A binder to this site on a bacterial protein containing a polymerase nucleotidyl transferase domain faces a mixed chemical problem. Two greasy phenylalanine rings sit on a helical stretch that continues into histidine, glutamines and negatively charged glutamates. One surface, here that of an antibody Fv, must cover the rings while leaving the polar groups either paired or in water. All the structures are computed, so read every effect on binding as a prediction rather than a measurement.

The target sequence: MKIPQEKLSQLCQHWHIHKLSLFGSVLRDDFTADSDIDLLVEFELGFTPSFFKLHQIQEELSQLFDGRTIDLVTIKSLNHHIRERVLATAEVCYVAER

The starting Fv: VH: QVQLQESGPGLVKPSETLSLTCTVSGFSDSHYLYHWVRQAPGKGLEWLGVINVLGNAEYNTPFTSRLTISVDTSKNQFSLKLSSVTAADTAVYYCARNSLAGNMHWGQGTLVTVSS VL: EIVLTQSPDFQSVTPKEKVTITCRASQSVSGRLHWYQQKPDQSPKLLIKHATTLVSGIPSRFSGSGSGTDFTLTINSLEAEDAATYYCQQTQDLPHTFGQGTKLEIK

Folding the sequences together gives this model.
């Protein structure tokens, strides 16, 4: 799967995203063309969006991932039983410059 | 194709609570947002609020003290309650759903008249 | 809140002619501007989403253009069935807002 990095960077800068990472089935052998894309998002301090803004971000990310359904997840919304594993295995696709 | 249908009383007395329900064909997709919009006779469209299947809701500012939107996924329904109504609340009430691709599907609307 | 101002409020037009309707936002809505058609006693029907994207099933004579604050809906060859009221809507910020409407009638 190719990710348009210039457009991804522009999107993340616009939405004040500090870090965006792939996790879940996209990193496993059971990933298919119909699978959802799981993305772990960290926003810059003071920029946590509402559920409405999260939906807008999912729409824009879906366009970058060839129209695939995006499940955008924040760290605090992760189940604490799996949080450590997800953070250890997630693959960074964007991180904000200092 | 998704179908949405509004239901509820067509007549409500002043000071009482207007209560409407929207029944949606298939409520299983957590990526949709569900809206209430109204249109007073001869007037334009007024957005009232939005809810997701998890029950997170946002309301238009003038309505925050009077309006509650709720969801019941077991019944494939989301609902509107507007308290302390006056004649100014007389309108056609629409429910609508926007999909991830930005499409918007509307119910047929239901007229609610606020009168003694 | 973002105010949307449409022009004109009303237009009487001849079939087969080109019609343009404008929508100006009080602040940038980026591309989150949508166009609806509403006929009497019917629910609004989405024509154009995200300023320029024609919705599936909508005739190709409809098109949208613009970005930021200034947007246009164009009907390139008006048909009698296009007599309706047209609304722009922004979804950039809550509350979502609609323009006041433009009523098109056939001469």
């Amino acid at each position: 799967m190719k990710i348009p990095q210039e457009k991804l960077s522009q999107l993340c800068q616009h939405w004040h995203i500090h870090k965006l990472s792939l996790f879940g089935s996209v990193l496993r052998d059971d990933f298919t063309a119909d699978s959802d894309i799981d993305l772990l998002v960290e926003f810059e301090l003071g920029f946590t969006p509402s559920f409405f803004k999260l939906h807008q971000i999912q729409e824009e990310l879906s366009q970058l991932f060839d129209g695939r359904t995006i499940d955008l997840v924040t760290i605090k919304s992760l189940n604490h039983h799996i949080r450590e594993r997800v953070l250890a295995t997630a693959e960074v696709c964007y991180v904000a410059e200092r | 194709q998704v179908q949405l249908q509004e239901s509820g009383p067509g007549l409500v007395k002043p000071s009482e609570t207007l209560s409407l329900t929207c029944t949606v064909s298939g409520f299983s997709d957590s990526h949709y947002l569900y809206h209430w919009v109204r249109q007073a006779p001869g007037k334009g469209l007024e957005w009232l609020g939005v809810i997701n299947v998890l029950g997170n809701a946002e309301y238009n500012t003038p309505f925050t003290s009077r309006l509650t939107i709720s969801v019941d996924t077991s019944k494939n329904q989301f609902s509107l309650k507007l308290s302390s109504v006056t004649a100014a609340d007389t309108a056609v009430y629409y429910c609508a759903r926007n999909s991830l691709a930005g499409n918007m599907h509307w119910g047929q609307g239901t007229l609610v008249t606020v009168s003694s | 809140e973002i105010v949307l101002t449409q022009s004109p409020d009303f237009q009487s037009v001849t079939p087969k002619e080109k019609v343009t309707i404008t929508c100006r936002a009080s602040q940038s809505v980026s591309g989150r501007l949508h166009w609806y058609q509403q006929k009497p006693d019917q629910s609004p029907k989405l024509l154009i989403k995200h300023a320029t994207t024609l919705v599936s099933g909508i005739p190709s004579r409809f098109s949208g253009s613009g970005s930021g604050t200034d947007f246009t809906l164009t009907i390139n060859s008006l048909e009698a069935e296009d007599a309706a009221t047209y609304y722009c809507q922004q979804t950039q910020d809550l509350p979502h807002t609609f323009g006041q409407g433009t009523k098109l009638e056939i001469k």

HC and LC mark the binder's heavy and light chains, and numbering runs sequentially along each chain, with no antibody scheme. At the outset, the HC surrounds target Phe51 and His55, while the LC meets target Phe52, Lys53, Gln56, Glu59 and Glu60. Each mutant is built on the running best, initially this design, and compared with it.

Put simply, HC Leu33 to Trp is predicted to make the binder stick far less tightly. The leucine, in CDR-H1, lies against target Phe51 and His55. The mutant cannot be placed reliably, so we can only infer that the indole is too bulky for that space.

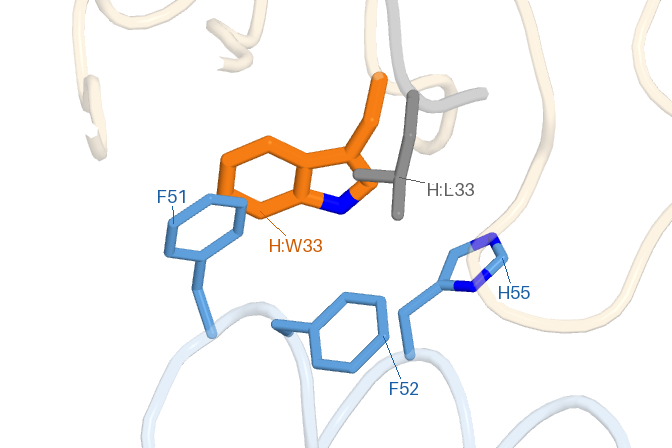
HC Leu33 to Trp is overlaid on the earlier pose near target Phe51, Phe52 and His55, with the old side chain gray, the new one orange and the target blue. Each close-up shows one of several predicted models, with close polar atoms joined by dashes; a bond that most other predictions lack is treated as absent in the text.

If I had to sum up HC Leu33 to Tyr with LC Arg32 to His, the prediction would be much worse. Another ring replaces the leucine, and CDR-L1 gives up an arginine that touches target Gln56 and forms salt bridges with Glu59 and Glu60. No trustworthy complex emerges, and we cannot divide the blame.

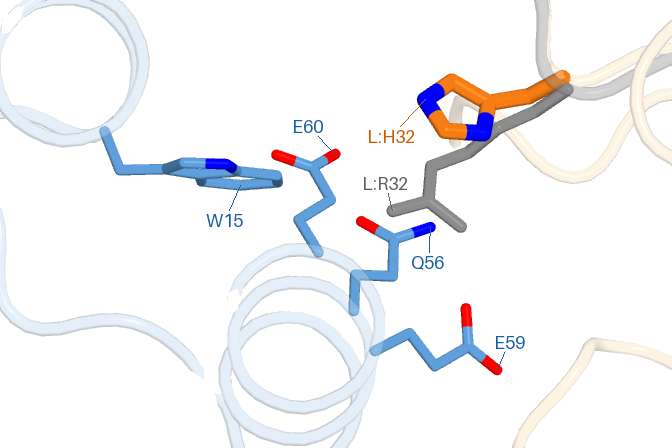
LC Arg32 to His is overlaid on the earlier pose beside target Trp15, Gln56, Glu59 and Glu60.

The modelled interface after LC Leu94 to Pro is plausibly less stable. This CDR-L3 leucine rests on target Phe52, whereas the mutant's placement is uncertain. Proline has less reach and restricts the backbone, either of which could uncover the ring.

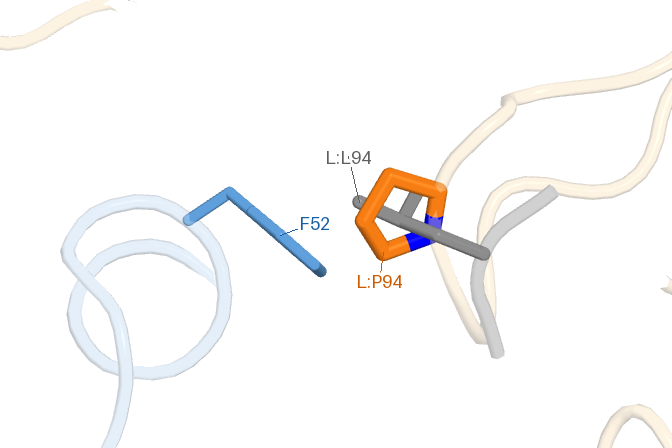
LC Leu94 to Pro appears with target Phe52.

HC Ala57 to Thr is expected to leave the binder sticking about as before. Both side chains only graze target Phe51 from CDR-H2, so the added hydroxyl and methyl probably have little to do. Alanine stays.

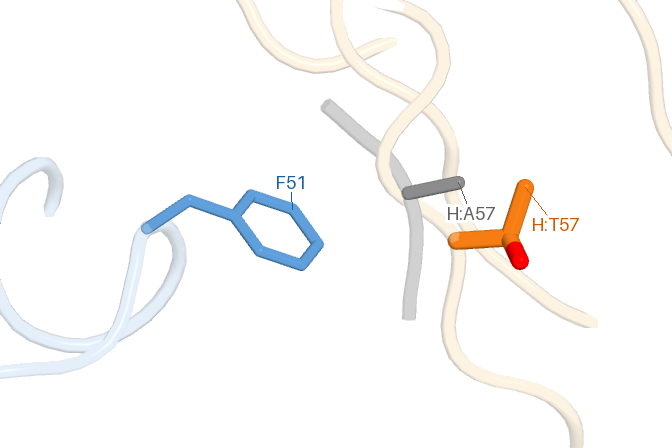
HC Ala57 to Thr appears with target Phe51.

For HC Asn56 to Gly with LC Thr91 to Phe, the computed verdict is far worse. The asparagine leans on target Phe51, and the threonine's backbone hydrogen-bonds to target Gln56. Lost packing or crowding by the new ring could be responsible, but there is no dependable structure to consult.

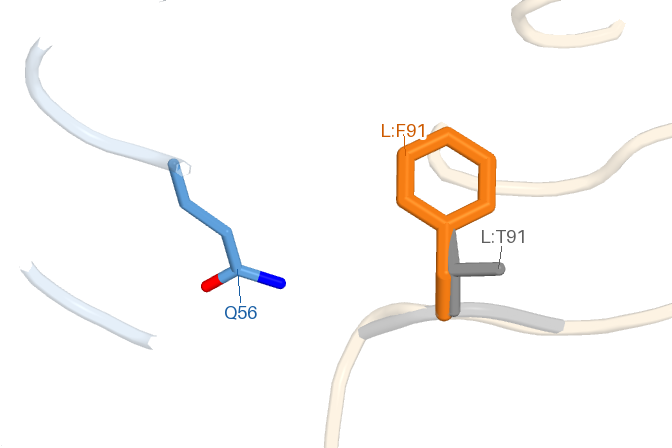
LC Thr91 to Phe is overlaid on the earlier pose near target Gln56.

After HC Glu58 to Ala, the predicted interface is plausibly more stable, and this mutant becomes the running best. Either residue contacts target Phe51 from CDR-H2, but alanine presumably avoids the cost of holding a charge against a nonpolar ring. The gain comes even though HC Asn52 loses touch with target Phe51, and HC Leu100 with target Glu59.

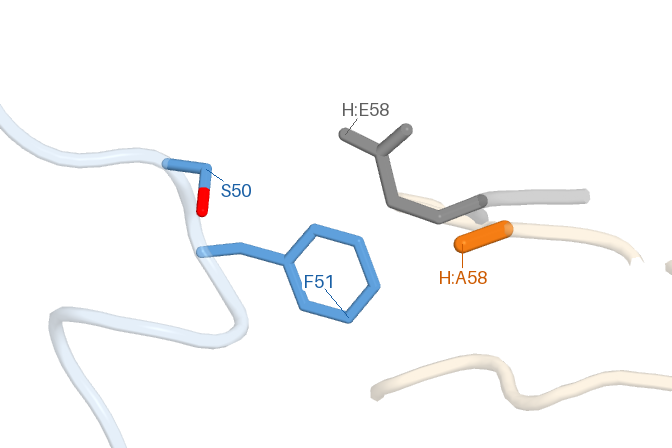
HC Glu58 to Ala appears with target Ser50 and Phe51.

In plain terms, HC Ala58 to Ser leaves the predicted grip about the same. Serine also meets target Phe51, and HC Leu100 regains target Glu59. Being small and uncharged seems sufficient here, and the running best keeps alanine.

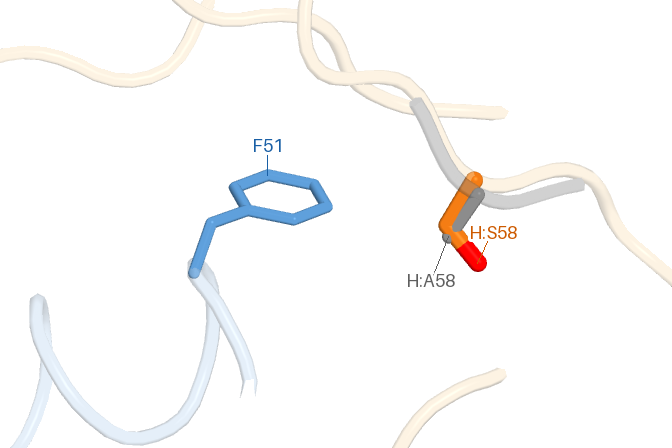
HC Ala58 to Ser is shown beside target Phe51.

My summary of HC Asn98 to Tyr with LC Arg32 to Phe is that predicted binding is far worse. In CDR-H3, an asparagine that brushes target His55 becomes a tyrosine that hydrogen-bonds to target Glu59. The phenylalanine touches target Glu59 and Glu60 without pairing their charges, and LC His50 gains a hydrogen bond to target Gln63. Meanwhile HC Leu33, Val50 and Ala58 all come away from target Phe51, a likely cost that neither edit alone can be assigned.

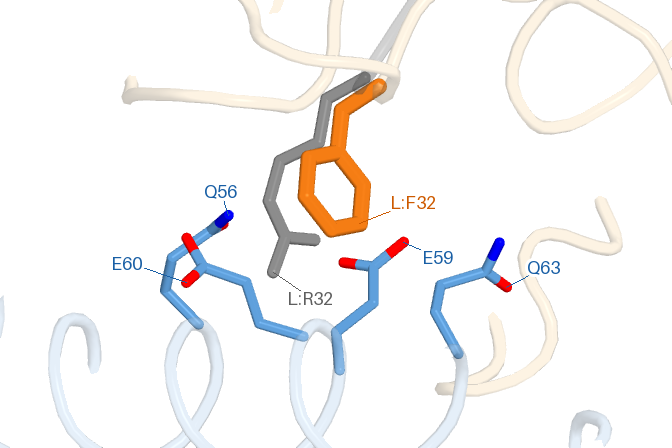
LC Arg32 to Phe appears near target Gln56, Glu59, Glu60 and Gln63, with the old binder overlaid on the new pose.

With LC Asp93 to Phe, the computed interface is plausibly less stable. In this model of the running best, the CDR-L3 aspartate only skims target Phe52, and the new ring finds no lasting partner. These contacts explain little, although the aspartate does pair with target Lys53 in the starting complex.

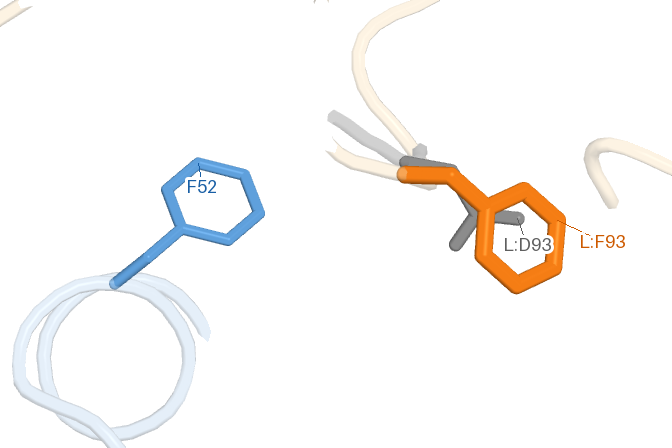
LC Asp93 to Phe is shown with target Phe52.

Put simply, LC Leu94 to Gly is predicted to loosen the binder's hold greatly. The side chain covering target Phe52 is gone, and no reliable arrangement is found. Together with proline, glycine suggests that this position needs leucine's nonpolar reach.

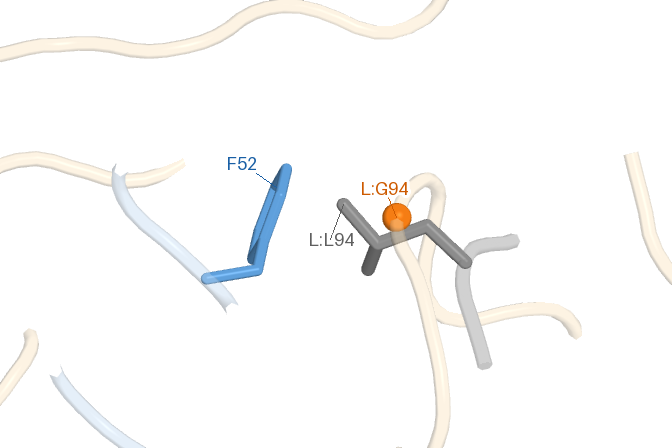
LC Leu94 to Gly is shown beside target Phe52.

If I had to sum up HC Ser30 to Gly with HC Ser99 to Asp in a word, the prediction would be better. Both edits carry forward. Before and after, HC position 30 has no persistent target contact and position 99 just brushes target His55. Elsewhere, hydrogen bonds appear from HC His31 to target Gln58 and from the HC Gly102 backbone to target Glu59. The loops may settle differently, but neither edit can claim the credit alone.

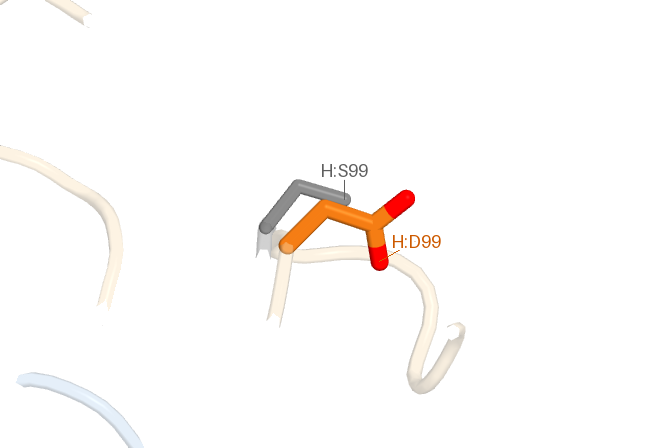
HC Ser99 to Asp is shown with no target residue near enough to draw.

The modelled interface after HC Leu100 to Arg is plausibly less stable. The CDR-H3 leucine lies along target His55, Gln58 and Glu59, while arginine touches target Gln58 and Thr69 and forms salt bridges with Asp36 and Asp71. However, HC Ala58 leaves target Phe51, and HC Gly102 and LC Gln92 lose backbone hydrogen bonds to target Glu59 and Lys53, respectively. The new charge pairs apparently do not repay those losses.

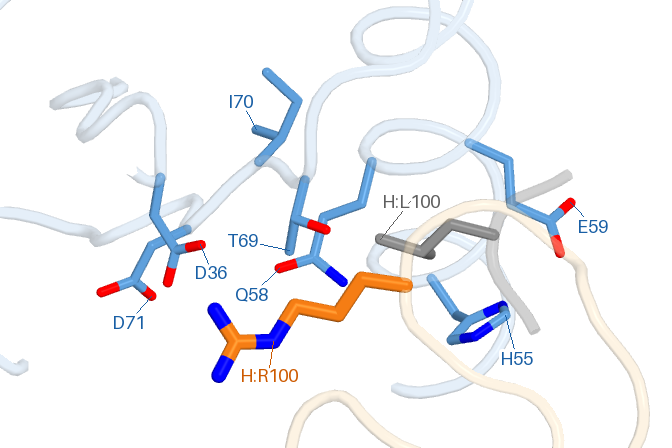
HC Leu100 to Arg appears among target Asp36, His55, Gln58, Glu59, Thr69, Ile70 and Asp71.

HC Tyr32 to Gln is expected to make the binder stick less tightly. The tyrosine hardly reaches target His55, and glutamine makes no consistent contact. HC Asn98 gains a hold on target His55, but HC Leu100 slips off target His55 and Gln58, and HC Ala58 off target Phe51. Perhaps the ring braces the binder's own loops.

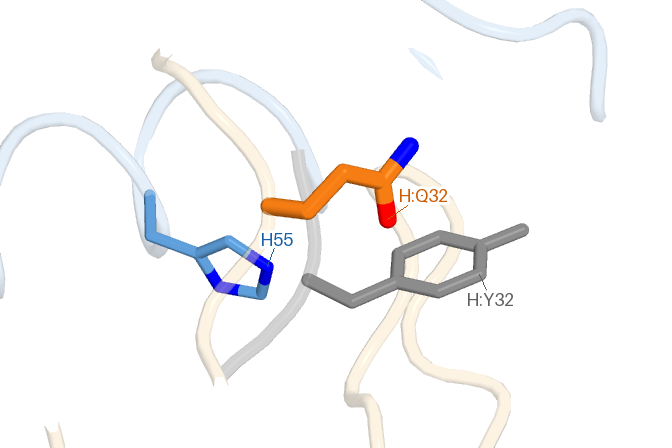
HC Tyr32 to Gln appears with target His55.

For HC Asn56 to Phe with LC Asp93 to Leu, the short prediction is much worse. The asparagine sits against target Phe51, and in the current running best the aspartate forms a salt bridge with target Lys53. Crowding and a lost charge pair are both possible causes, but the mutant's position is too uncertain to tell.

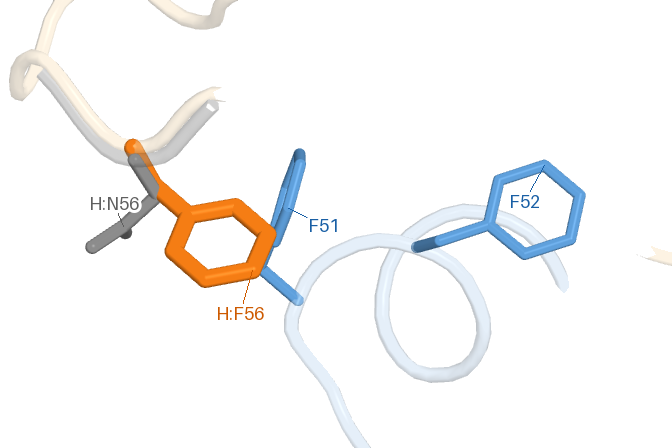
HC Asn56 to Phe is overlaid on the earlier pose near target Phe51 and Phe52.

After LC Arg32 to Tyr, the computed interface is plausibly as stable as before. Tyrosine gives up the salt bridges to target Glu59 and Glu60, yet stays against target Gln56 and hydrogen-bonds to Glu60. Several HC contacts also shift. A positive charge therefore seems dispensable here, though the running best retains arginine.

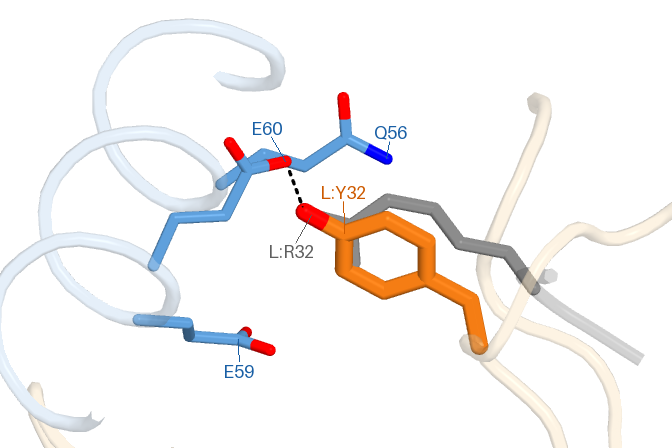
LC Arg32 to Tyr appears with target Gln56, Glu59 and Glu60.

Put simply, HC His31 to Asn is predicted to make the binder stick more tightly, and the edit is kept. The CDR-H1 histidine engages target His55, Gln58, Thr69, Ile70 and Asp71. Asparagine instead hydrogen-bonds to the backbone of target Phe51 and nestles against Leu54. HC Asn98 now meets target His55, while HC Leu100 trades target His55 and Gln58 for Asp71. The smaller amide may simply fit the helix better.

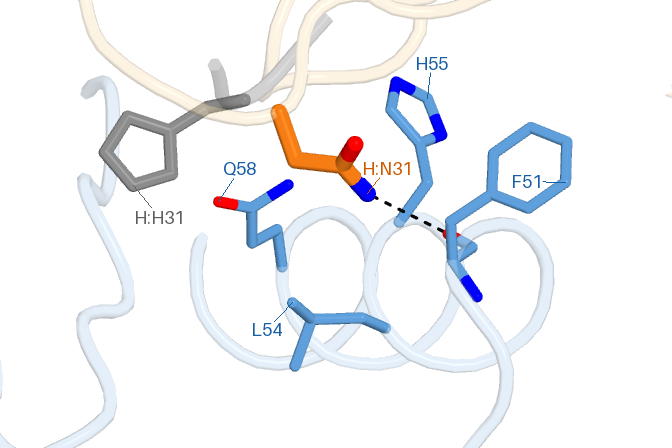
HC His31 to Asn appears near target Phe51, Leu54, His55 and Gln58, with the old binder overlaid on the new pose.

The best design overall carries HC Ser30 to Gly, His31 to Asn, Glu58 to Ala and Ser99 to Asp, with the LC unchanged. Its predicted binding is far better than that of the start, and its interface is modelled with moderate confidence.

Its sequence: VH: QVQLQESGPGLVKPSETLSLTCTVSGFSDGNYLYHWVRQAPGKGLEWLGVINVLGNAAYNTPFTSRLTISVDTSKNQFSLKLSSVTAADTAVYYCARNDLAGNMHWGQGTLVTVSS VL: EIVLTQSPDFQSVTPKEKVTITCRASQSVSGRLHWYQQKPDQSPKLLIKHATTLVSGIPSRFSGSGSGTDFTLTINSLEAEDAATYYCQQTQDLPHTFGQGTKLEIK

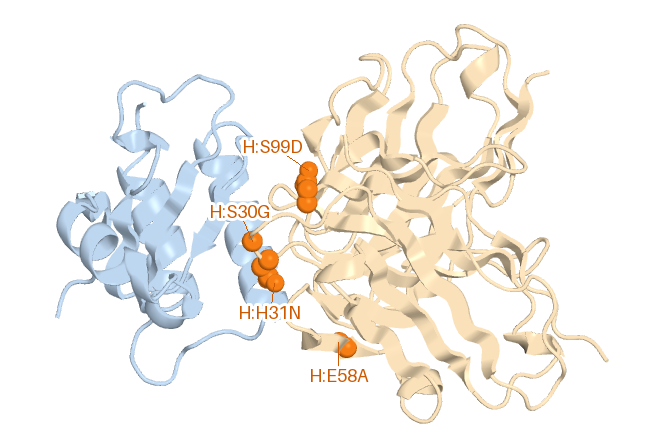
The whole final complex shows the target in pale blue and the binder in pale orange, with side chains that differ from the start as orange spheres.

So what does this target want? The predictions favor snug, uncharged cover for its two rings: HC Leu33, Val50, Asn52 and Asn56 around target Phe51, a small neutral residue nearby at HC 58, and LC Leu94 and His96 on target Phe52. They favor a compact amide at HC 31 to meet the target's backbone, tyrosine at HC 32, leucine over arginine at HC 100, and HC Gly30 with Asp99 as a pair. On the polar side, target His55 is held by HC Asn98 and the Asp99 backbone, and target Gln56 by the backbones of LC Thr91 and Gln92. Facing the target's glutamates, LC 32 can be either arginine or tyrosine, both long hydrogen-bond donors.

The same predictions argue against a bulky ring at HC 33 or LC 93, glutamate at HC 58, and proline or glycine at LC 94. They also caution against buying new polar contacts at the price of pulling the HC cluster away from target Phe51.